A phenylalanine sat on a strand near the start of the target's chain, beside helices that offered both hydrophobic side chains and positive charges. That surface was our site, on a type II toxin-antitoxin system mRNA interferase toxin of the RelE/StbE family, from Turicimonas muris.

This was the target: MKEFVASSRLKKDIKLAKKRHKDLTLFKEIVRLLMSEQPLPASVKDHLLIGNWAGYRELHLEPDFLFIYENRPEQIYGIRLGSHSDLF

And this was the starting binder, a nanobody: DVQLVESGGGLVQPGGSLRLSCAASGFTDDIWNMSWFRQAPGKEREFIGAISLPGDITYYADSEKGRFTISRDNSKNTLYLQMNSLRPEDTAVYYCAADEFTFTRNADDPDYWGQGTLVTVSS

A model of the two together, with the target as the first chain:
């Protein structure tokens, strides 16, 4: 099982999402699956990013609620959580 | 609001054992990471170890292998530190810390901290 490590910015993103009353149930389940190296639901459309974000992955918890992370050999490194406008 | 309260500190003889508790309250969501730190007089605060959900994964600092055991009662949101074979060098204020959505091996930035409980190891 891999460790989950949240960046300082991701911690702030999570707190903001909670203040906005976002449902974090799917996010928690996705993190569990990533840590256990289990398949993610196809519906989240997990994919590699390119360009300035090369090496990071992105998935959709909702159409405009995104999680950006890095899948490292020993850890899942959480980068950002939020809308397209929050992140880009 | 969010509160961490350590208890169980006190005076103990070298070679003795002590069990610290940390009760967490006021959290509106799951607490994914709970950890122990300590700070001896004149020293920097030092990470002891952590326990995280999911999976109840434990991690200990290399310097504390073998004498200390971290455990957690998830039904009560209570963290424990069992300390055995105590030495005068273990004298410190022991702190509980928590994060709601992160697991970290790093002492740098837990979201929440307790007030500390003093452990004195002396003859």
């Amino acid at each position: 099982m891999k460790e989950f490590v949240a960046s300082s910015r991701l911690k702030k993103d999570i707190k903001l999402a909670k203040k906005r009353h976002k449902d974090l149930t799917l996010f928690k389940e996705i993190v569990r699956l990533l840590m256990s190296e289990q398949p993610l639901p196809a519906s989240v459309k997990d994919h590699l990013l390119i360009g300035n974000w090369a090496g990071y992955r992105e998935l959709h918890l909702e159409p405009d609620f995104l999680f950006i992370y890095e899948n490292r050999p020993e850890q899942i490194y959480g980068i950002r959580l939020g809308s397209h406008s929050d992140l880009f | 609001d969010v509160q961490l309260v350590e208890s169980g500190g006190g005076l103990v003889q070298p070679g003795g054992s002590l069990r610290l508790s940390c009760a967490a309250s006021g959290f509106t969501d799951d607490i994914w990471n709970m950890s122990w730190f300590r700070q001896a007089p004149g020293k920097e605060r030092e990470f002891i170890g952590a326990i995280s959900l999911p999976g109840d994964i434990t991690y200990y600092a290399d310097s504390e292998k073998g004498r200390f055991t971290i455990s957690r009662d998830n039904s009560k949101n209570t963290l424990y530190l069992q300390m055995n074979s105590l030495r005068p060098e273990d004298t410190a204020v022991y702190y509980c810390a928590a994060d709601e959505f992160t697991f970290t091996r790093n002492a740098d930035d837990p979201d929440y901290w307790g007030q500390g409980t003093l452990v004195t190891v002396s003859s």

Every structure and outcome you will meet here was predicted by computation, and none was checked by experiment. Positions were numbered sequentially along each chain, without an antibody scheme. Each mutant was made from the running best, initially the starting design, and compared with it.

## Mutant 1: positions 101 and 109

We began in the binder's CDR3 loop, with F to N at position 101 and D to K at position 109. The starting design had no reliable placement on the target, so neither old residue had assignable contacts. Predicted affinity decreased, and the pair was dropped. An aromatic ring was gone and a charge reversed, but this mutant could not be placed either, so no contact explained the decline.

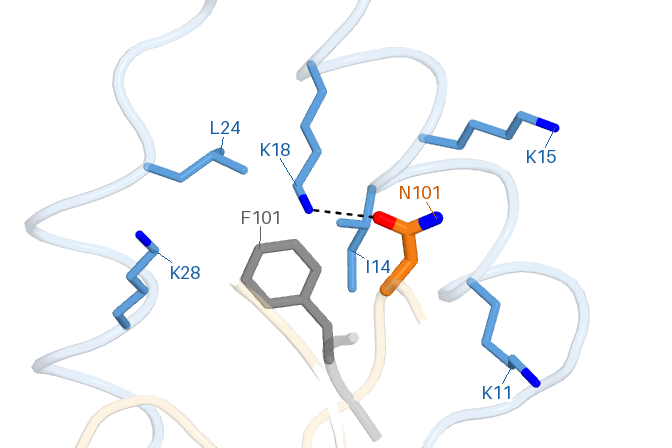
F to N at binder position 101 near target K11, I14 and K15, with the old side chain gray, the new one orange and target residues blue. Each close-up shows one of several predicted models, with close polar atoms joined by dashes; a bond that most other predictions lack is treated as absent in the text.

## Mutant 2: positions 102 and 103

Next came T to S at position 102 and F to I at position 103, CDR3 neighbours with no known partners. The mutant scored about level with the running best, which stayed. Removing a methyl group and trading a ring for a branched chain left the binding geometry unresolved.

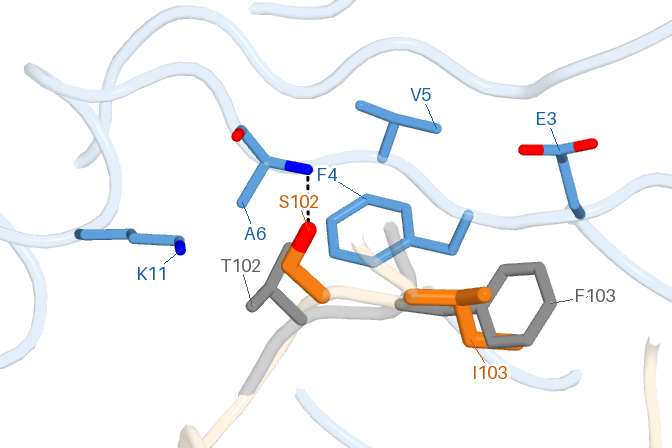
T to S at binder position 102 and F to I at 103, with target E3, F4, V5 and A6.

## Mutant 3: positions 103 and 109

Still without contacts to consult, we had F to W at position 103 and D to E at position 109. Predicted affinity was essentially unchanged, and neither substitution was kept. Both enlarged a side chain while preserving its character, and the nanobody's placement remained uncertain.

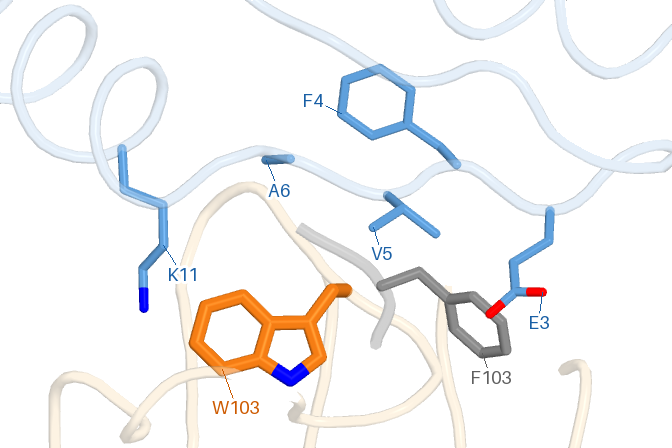
F to W at binder position 103, with target E3, F4 and V5.

## Mutant 4: positions 102 and 105

Here CDR3 received T to Y at position 102 and R to K at position 105, again at residues whose partners were unknown. By the score, the mutant was neither superior nor inferior, and it was set aside. An added ring and a different positive group brought no dependable model of the complex.

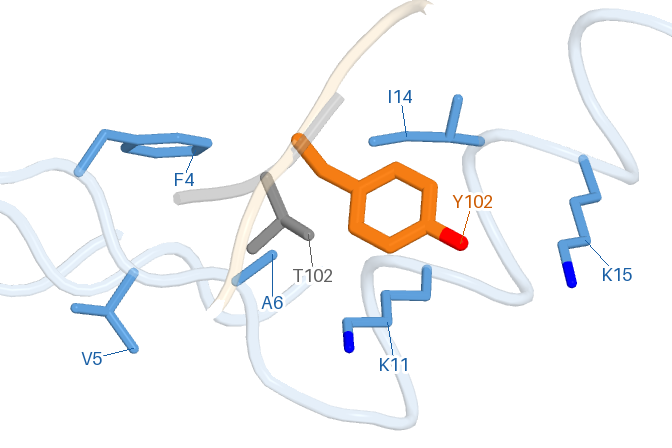
T to Y at binder position 102, with target V5, A6 and K11.

## Mutant 5: positions 57 and 103

This mutant combined I to R at position 57, in CDR2, with F to I at position 103. Neither old residue had defined contacts. Predicted affinity held about steady, so the starting design remained. With a positive charge in place of a hydrophobic CDR2 side chain, there was still no clear interface to interpret.

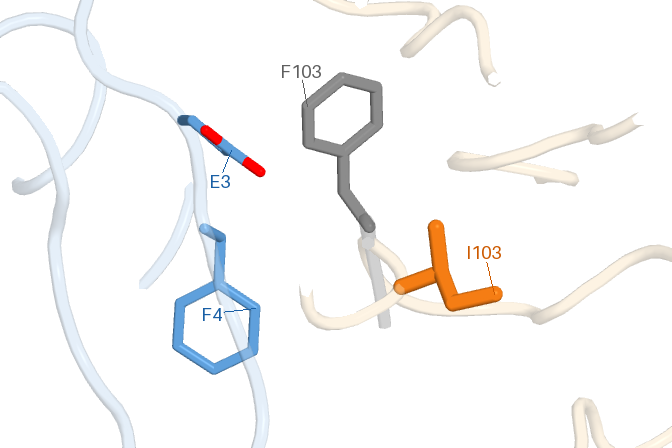
F to I at binder position 103, with target E3 and F4.

## Mutant 6: positions 57 and 102

Two residues of unknown role became smaller: I to T at position 57 and T to S at position 102. The pair scored roughly the same as the running best and was not carried forward. How the nanobody met the target stayed an open question.

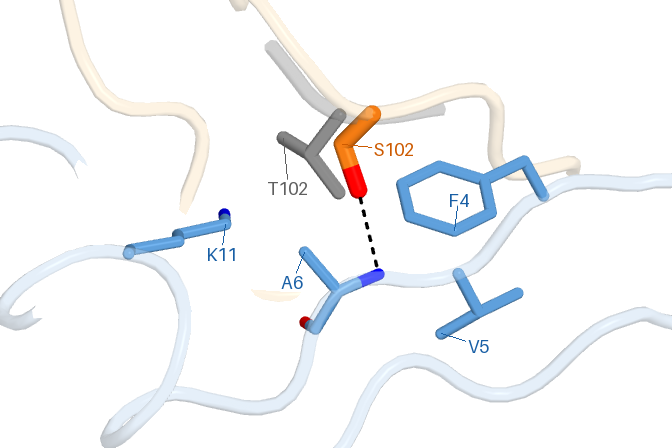
T to S at binder position 102, with target F4, V5, A6 and K11.

## Mutant 7: positions 55 and 103

Then came G to L at position 55, in CDR2, and F to V at position 103, neither with established contacts. Predicted affinity rose sharply, and this became the running best.

The nanobody now settled into a well-defined position. Its L55 lay against target K28, while V103 rested on target M35 and shared a backbone-to-backbone hydrogen bond with target F4. Leucine plausibly supplied surface that glycine lacked, and valine, a good strand former, may have suited pairing with the target's strand. Because they arrived together, neither could take the credit alone.

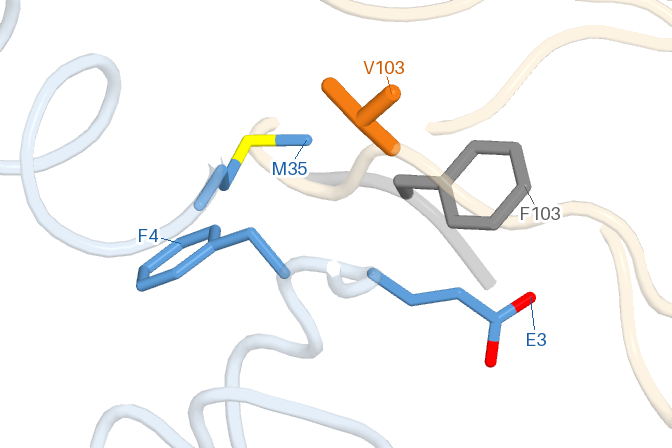
F to V at binder position 103, with target E3, F4 and M35.

## Mutant 8: position 54

The next substitution was P to L at position 54, where the CDR2 proline only grazed target K28. It was predicted to improve binding, and it joined the running best.

L54 nestled against target K28, V31 and R32, and its backbone hydrogen-bonded to R32. Next door, L55 moved from target K28 to R32 and M35, while binder I57 lost its contact with M35. The likely benefit was fuller hydrophobic coverage of this helix, where the long stems of lysine and arginine also offered nonpolar surface.

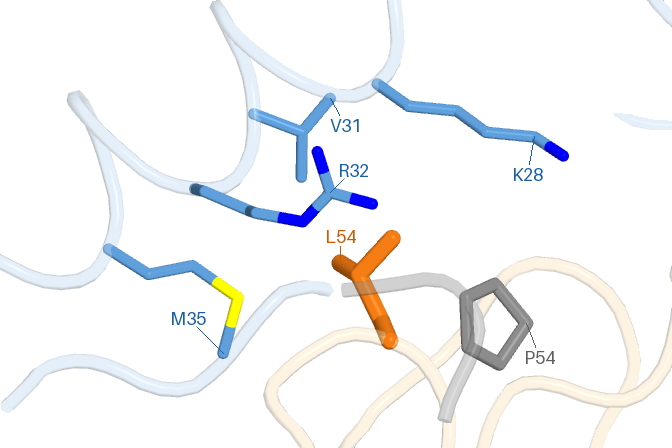
P to L at binder position 54, with target K28, V31, R32 and M35.

## Mutant 9: positions 55 and 104

Now we had L to G at position 55 and T to S at position 104. The leucine had touched target M1, R32 and M35, and the threonine had hydrogen-bonded to target E3. This mutant scored far below the running best and was discarded.

G55 merely brushed the two methionines, and S104 had no lasting contact. The whole binder shifted: its W32 left target F4 and F27, and L54 left target K28. New contacts, including salt bridges from binder D30 to target K28 and binder D99 to target K11, evidently did not compensate. Lost packing, the lost hydrogen bond, or both could have been responsible.

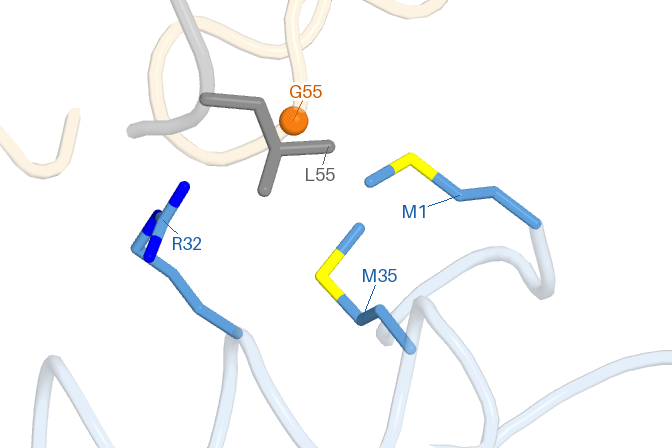
L to G at binder position 55, with target M1, R32 and M35.

## Mutant 10: positions 29 and 101

This pair was D to W at position 29, in CDR1, and F to N at position 101. D29 had formed salt bridges with target K18 and K28, and F101 had lain against target K11, I14 and K15. Predicted affinity fell steeply, and the running best stood.

The binder could no longer be placed reliably. It had probably lost both a charge attraction and a hydrophobic anchor, though their shares could not be separated.

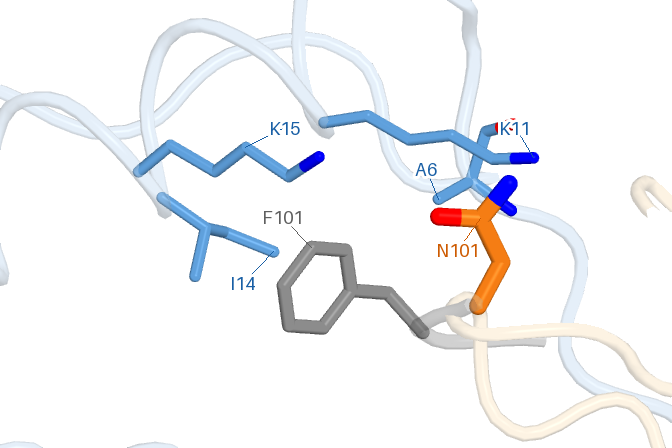
F to N at binder position 101, laid onto the earlier design's pose, with target K11, I14 and K15.

## Mutant 11: positions 57 and 103

Next were I to T at position 57 and V to F at position 103. I57 had contacted target M1, while V103 had touched target M35 and bonded to the backbone of F4. The mutant was far inferior by the score and went no further.

T57 made no persistent contact, but F103 kept both of valine's interactions. Losing the contact with M1 may have mattered, or the ring may have fitted less comfortably. The contacts alone hardly explained so large a drop.

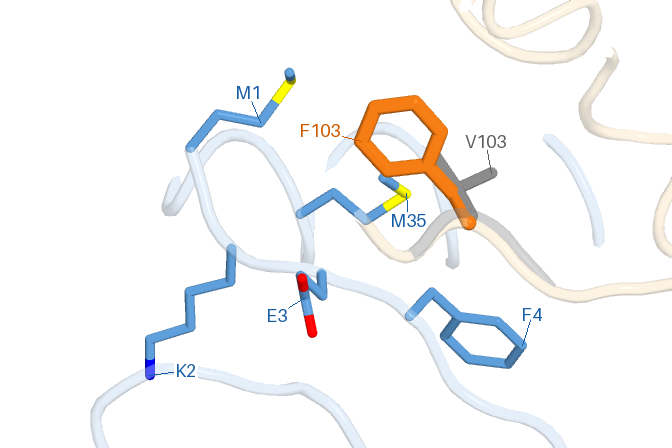
V to F at binder position 103, with target M1, F4 and M35.

## Mutant 12: positions 99 and 109

Two CDR3 acids were replaced: D to A at position 99 and D to G at position 109. D99 had no regular partner on the target, and D109 only skimmed target V5. Predicted affinity increased, and both substitutions entered the running best.

A99 likewise had no regular partner, and G109 just reached target K11, so direct contacts did not account for the gain. Perhaps shedding charges that made no salt bridge to the target helped the loop settle.

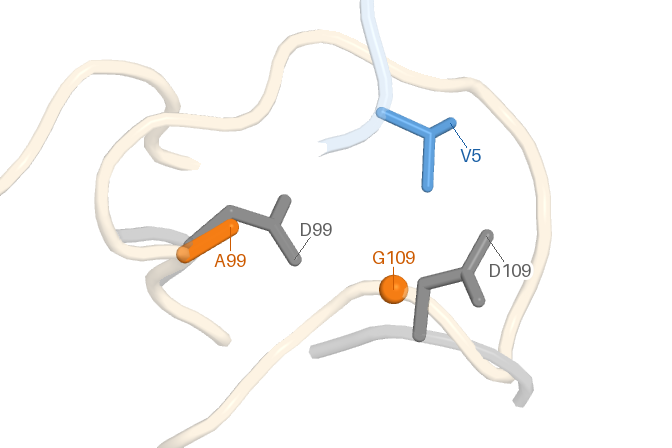
D to A at binder position 99 and D to G at 109, with target V5.

## Mutant 13: positions 103 and 111

We then had V to N at position 103 and D to K at position 111. The valine had engaged target F4 and M35, and the aspartate had a salt bridge with target K11. Together they were predicted to impair binding severely, and neither was retained.

N103 preserved the backbone bond and still touched M35, but with a polar amide. K111 lost the salt bridge and sat near the like charge of target K15. Either mismatch could have outweighed a new salt bridge between binder D30 and that same K15.

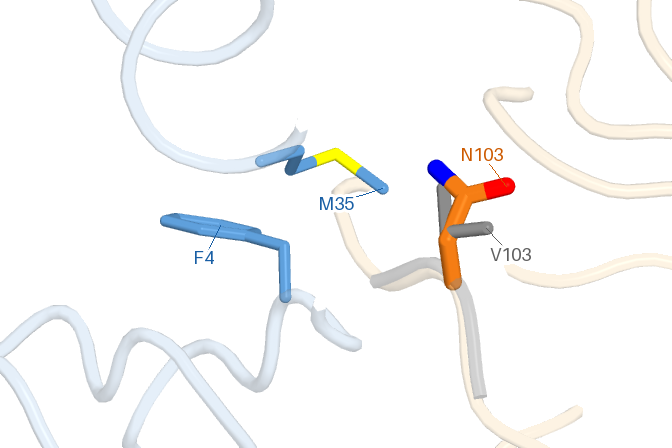
V to N at binder position 103, with target F4 and M35.

## Mutant 14: position 105

Here R to K at position 105 came on its own. The arginine had hydrogen-bonded through its backbone to target E3. Predicted affinity scarcely moved, and arginine stayed. Lysine made the same bond, presumably because a backbone interaction depended little on which positive side chain was attached.

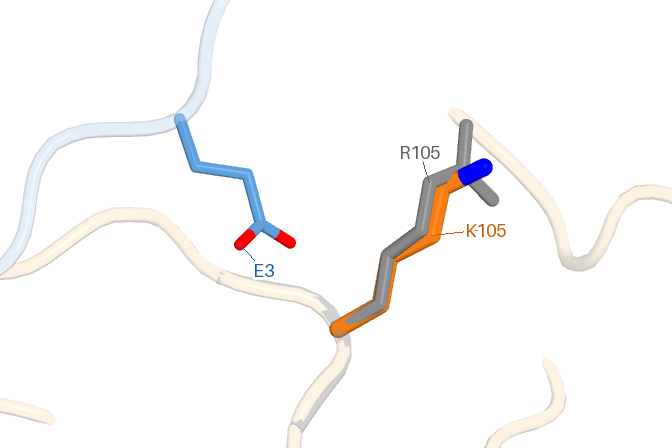
R to K at binder position 105, with target E3.

## Mutant 15: position 54

Back in CDR2 came L to F at position 54. In the running best, this leucine lay on target K28 and R32, with a hydrogen bond from its backbone to R32. The mutant scored on a par with it, so leucine remained.

F54 covered target K28, V31, R32 and M35 but lacked the hydrogen bond. Binder T104 gained contact with target V5, while W32 lost target F27 and L55 lost target R32. The gains and losses apparently cancelled.

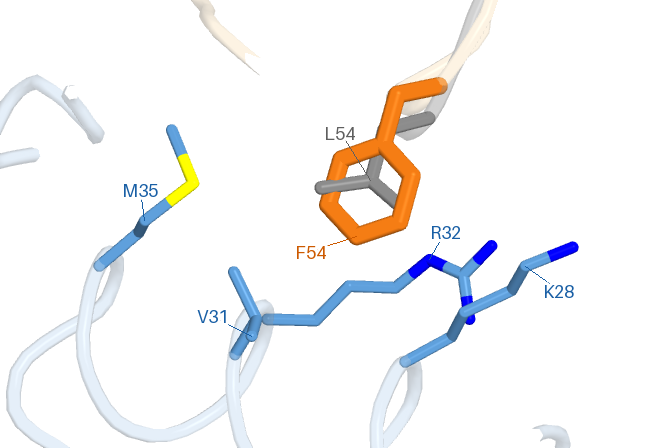
L to F at binder position 54, with target K28, V31, R32 and M35.

## Mutant 16: positions 102 and 104

This mutant carried T to V at position 102 and T to L at position 104. T102 had touched target V5 and hydrogen-bonded to the backbone of target A6, while T104 had bonded to target E3. Predicted affinity decreased greatly, and both threonines were kept.

No trustworthy arrangement of the complex remained. Neither new side chain could form a hydrogen bond, which suggested that one or both hydroxyls had helped align CDR3 along the target's strand.

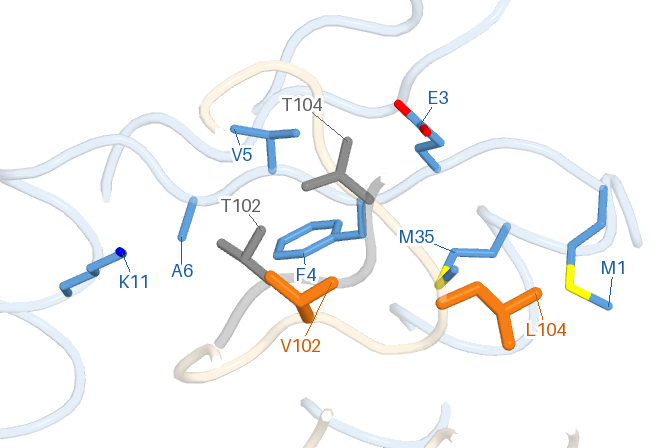
T to V at binder position 102 and T to L at 104, laid onto the earlier design's pose, with target E3, V5 and A6.

## Mutant 17: position 54

Another substitution was L to Q at position 54, replacing the leucine that rested on target K28 and R32. It scored below the running best and was not adopted.

Q54 hydrogen-bonded to K28 but gave up leucine's packing, and L55 slid from target R32 and M35 to K28. Binder W32 also picked up K28, and Y59 reached target M1. Most likely, this patch rewarded hydrophobic coverage more than a polar bond.

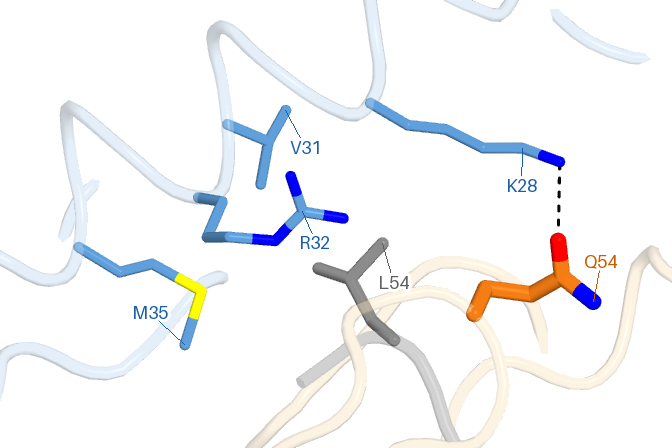
L to Q at binder position 54, with target K28, V31, R32 and M35.

## What the target wanted

The overall best was mutant 12, which scored far above the start and had a confidently modelled interface. It carried P to L at position 54, G to L at 55, D to A at 99, F to V at 103 and D to G at 109.

Its sequence was: DVQLVESGGGLVQPGGSLRLSCAASGFTDDIWNMSWFRQAPGKEREFIGAISLLLDITYYADSEKGRFTISRDNSKNTLYLQMNSLRPEDTAVYYCAAAEFTVTRNADGPDYWGQGTLVTVSS

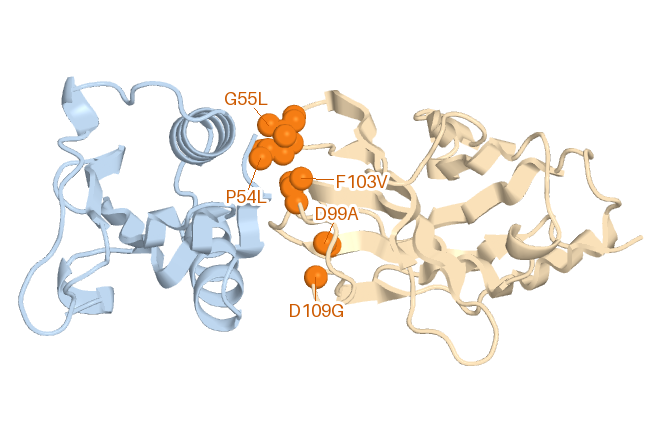
The whole final complex, with the target pale blue, the binder pale orange and side chains that differ from the start as orange spheres.

Along the target's strand, the predictions favored a CDR3 held by hydrogen bonds: binder T102 to target A6, the backbone of V103 to F4, and both T104 and the backbone of R105 to E3. That pointed to threonines flanking a compact hydrophobic residue, with arginine or lysine at 105.

Around that strand, they favored hydrophobic cover. Leucine or phenylalanine served at binder position 54, L55 lay over target M1, R32 and M35, W32 over target F4, F27 and V31, and F101 against target K11, I14 and K15. Binder acids D29, D30, E100 and D111 met the target's lysines, whereas those at 99 and 109 were better replaced, at least jointly.

The clearest single thing to avoid was polar glutamine at 54. Paired substitutions also argued, with less certain blame, against stripping hydrophobic side chains from 55, 57 or 101, putting a bulky or polar residue at 103, removing the threonine hydroxyls, or giving up acids that faced the target's lysines.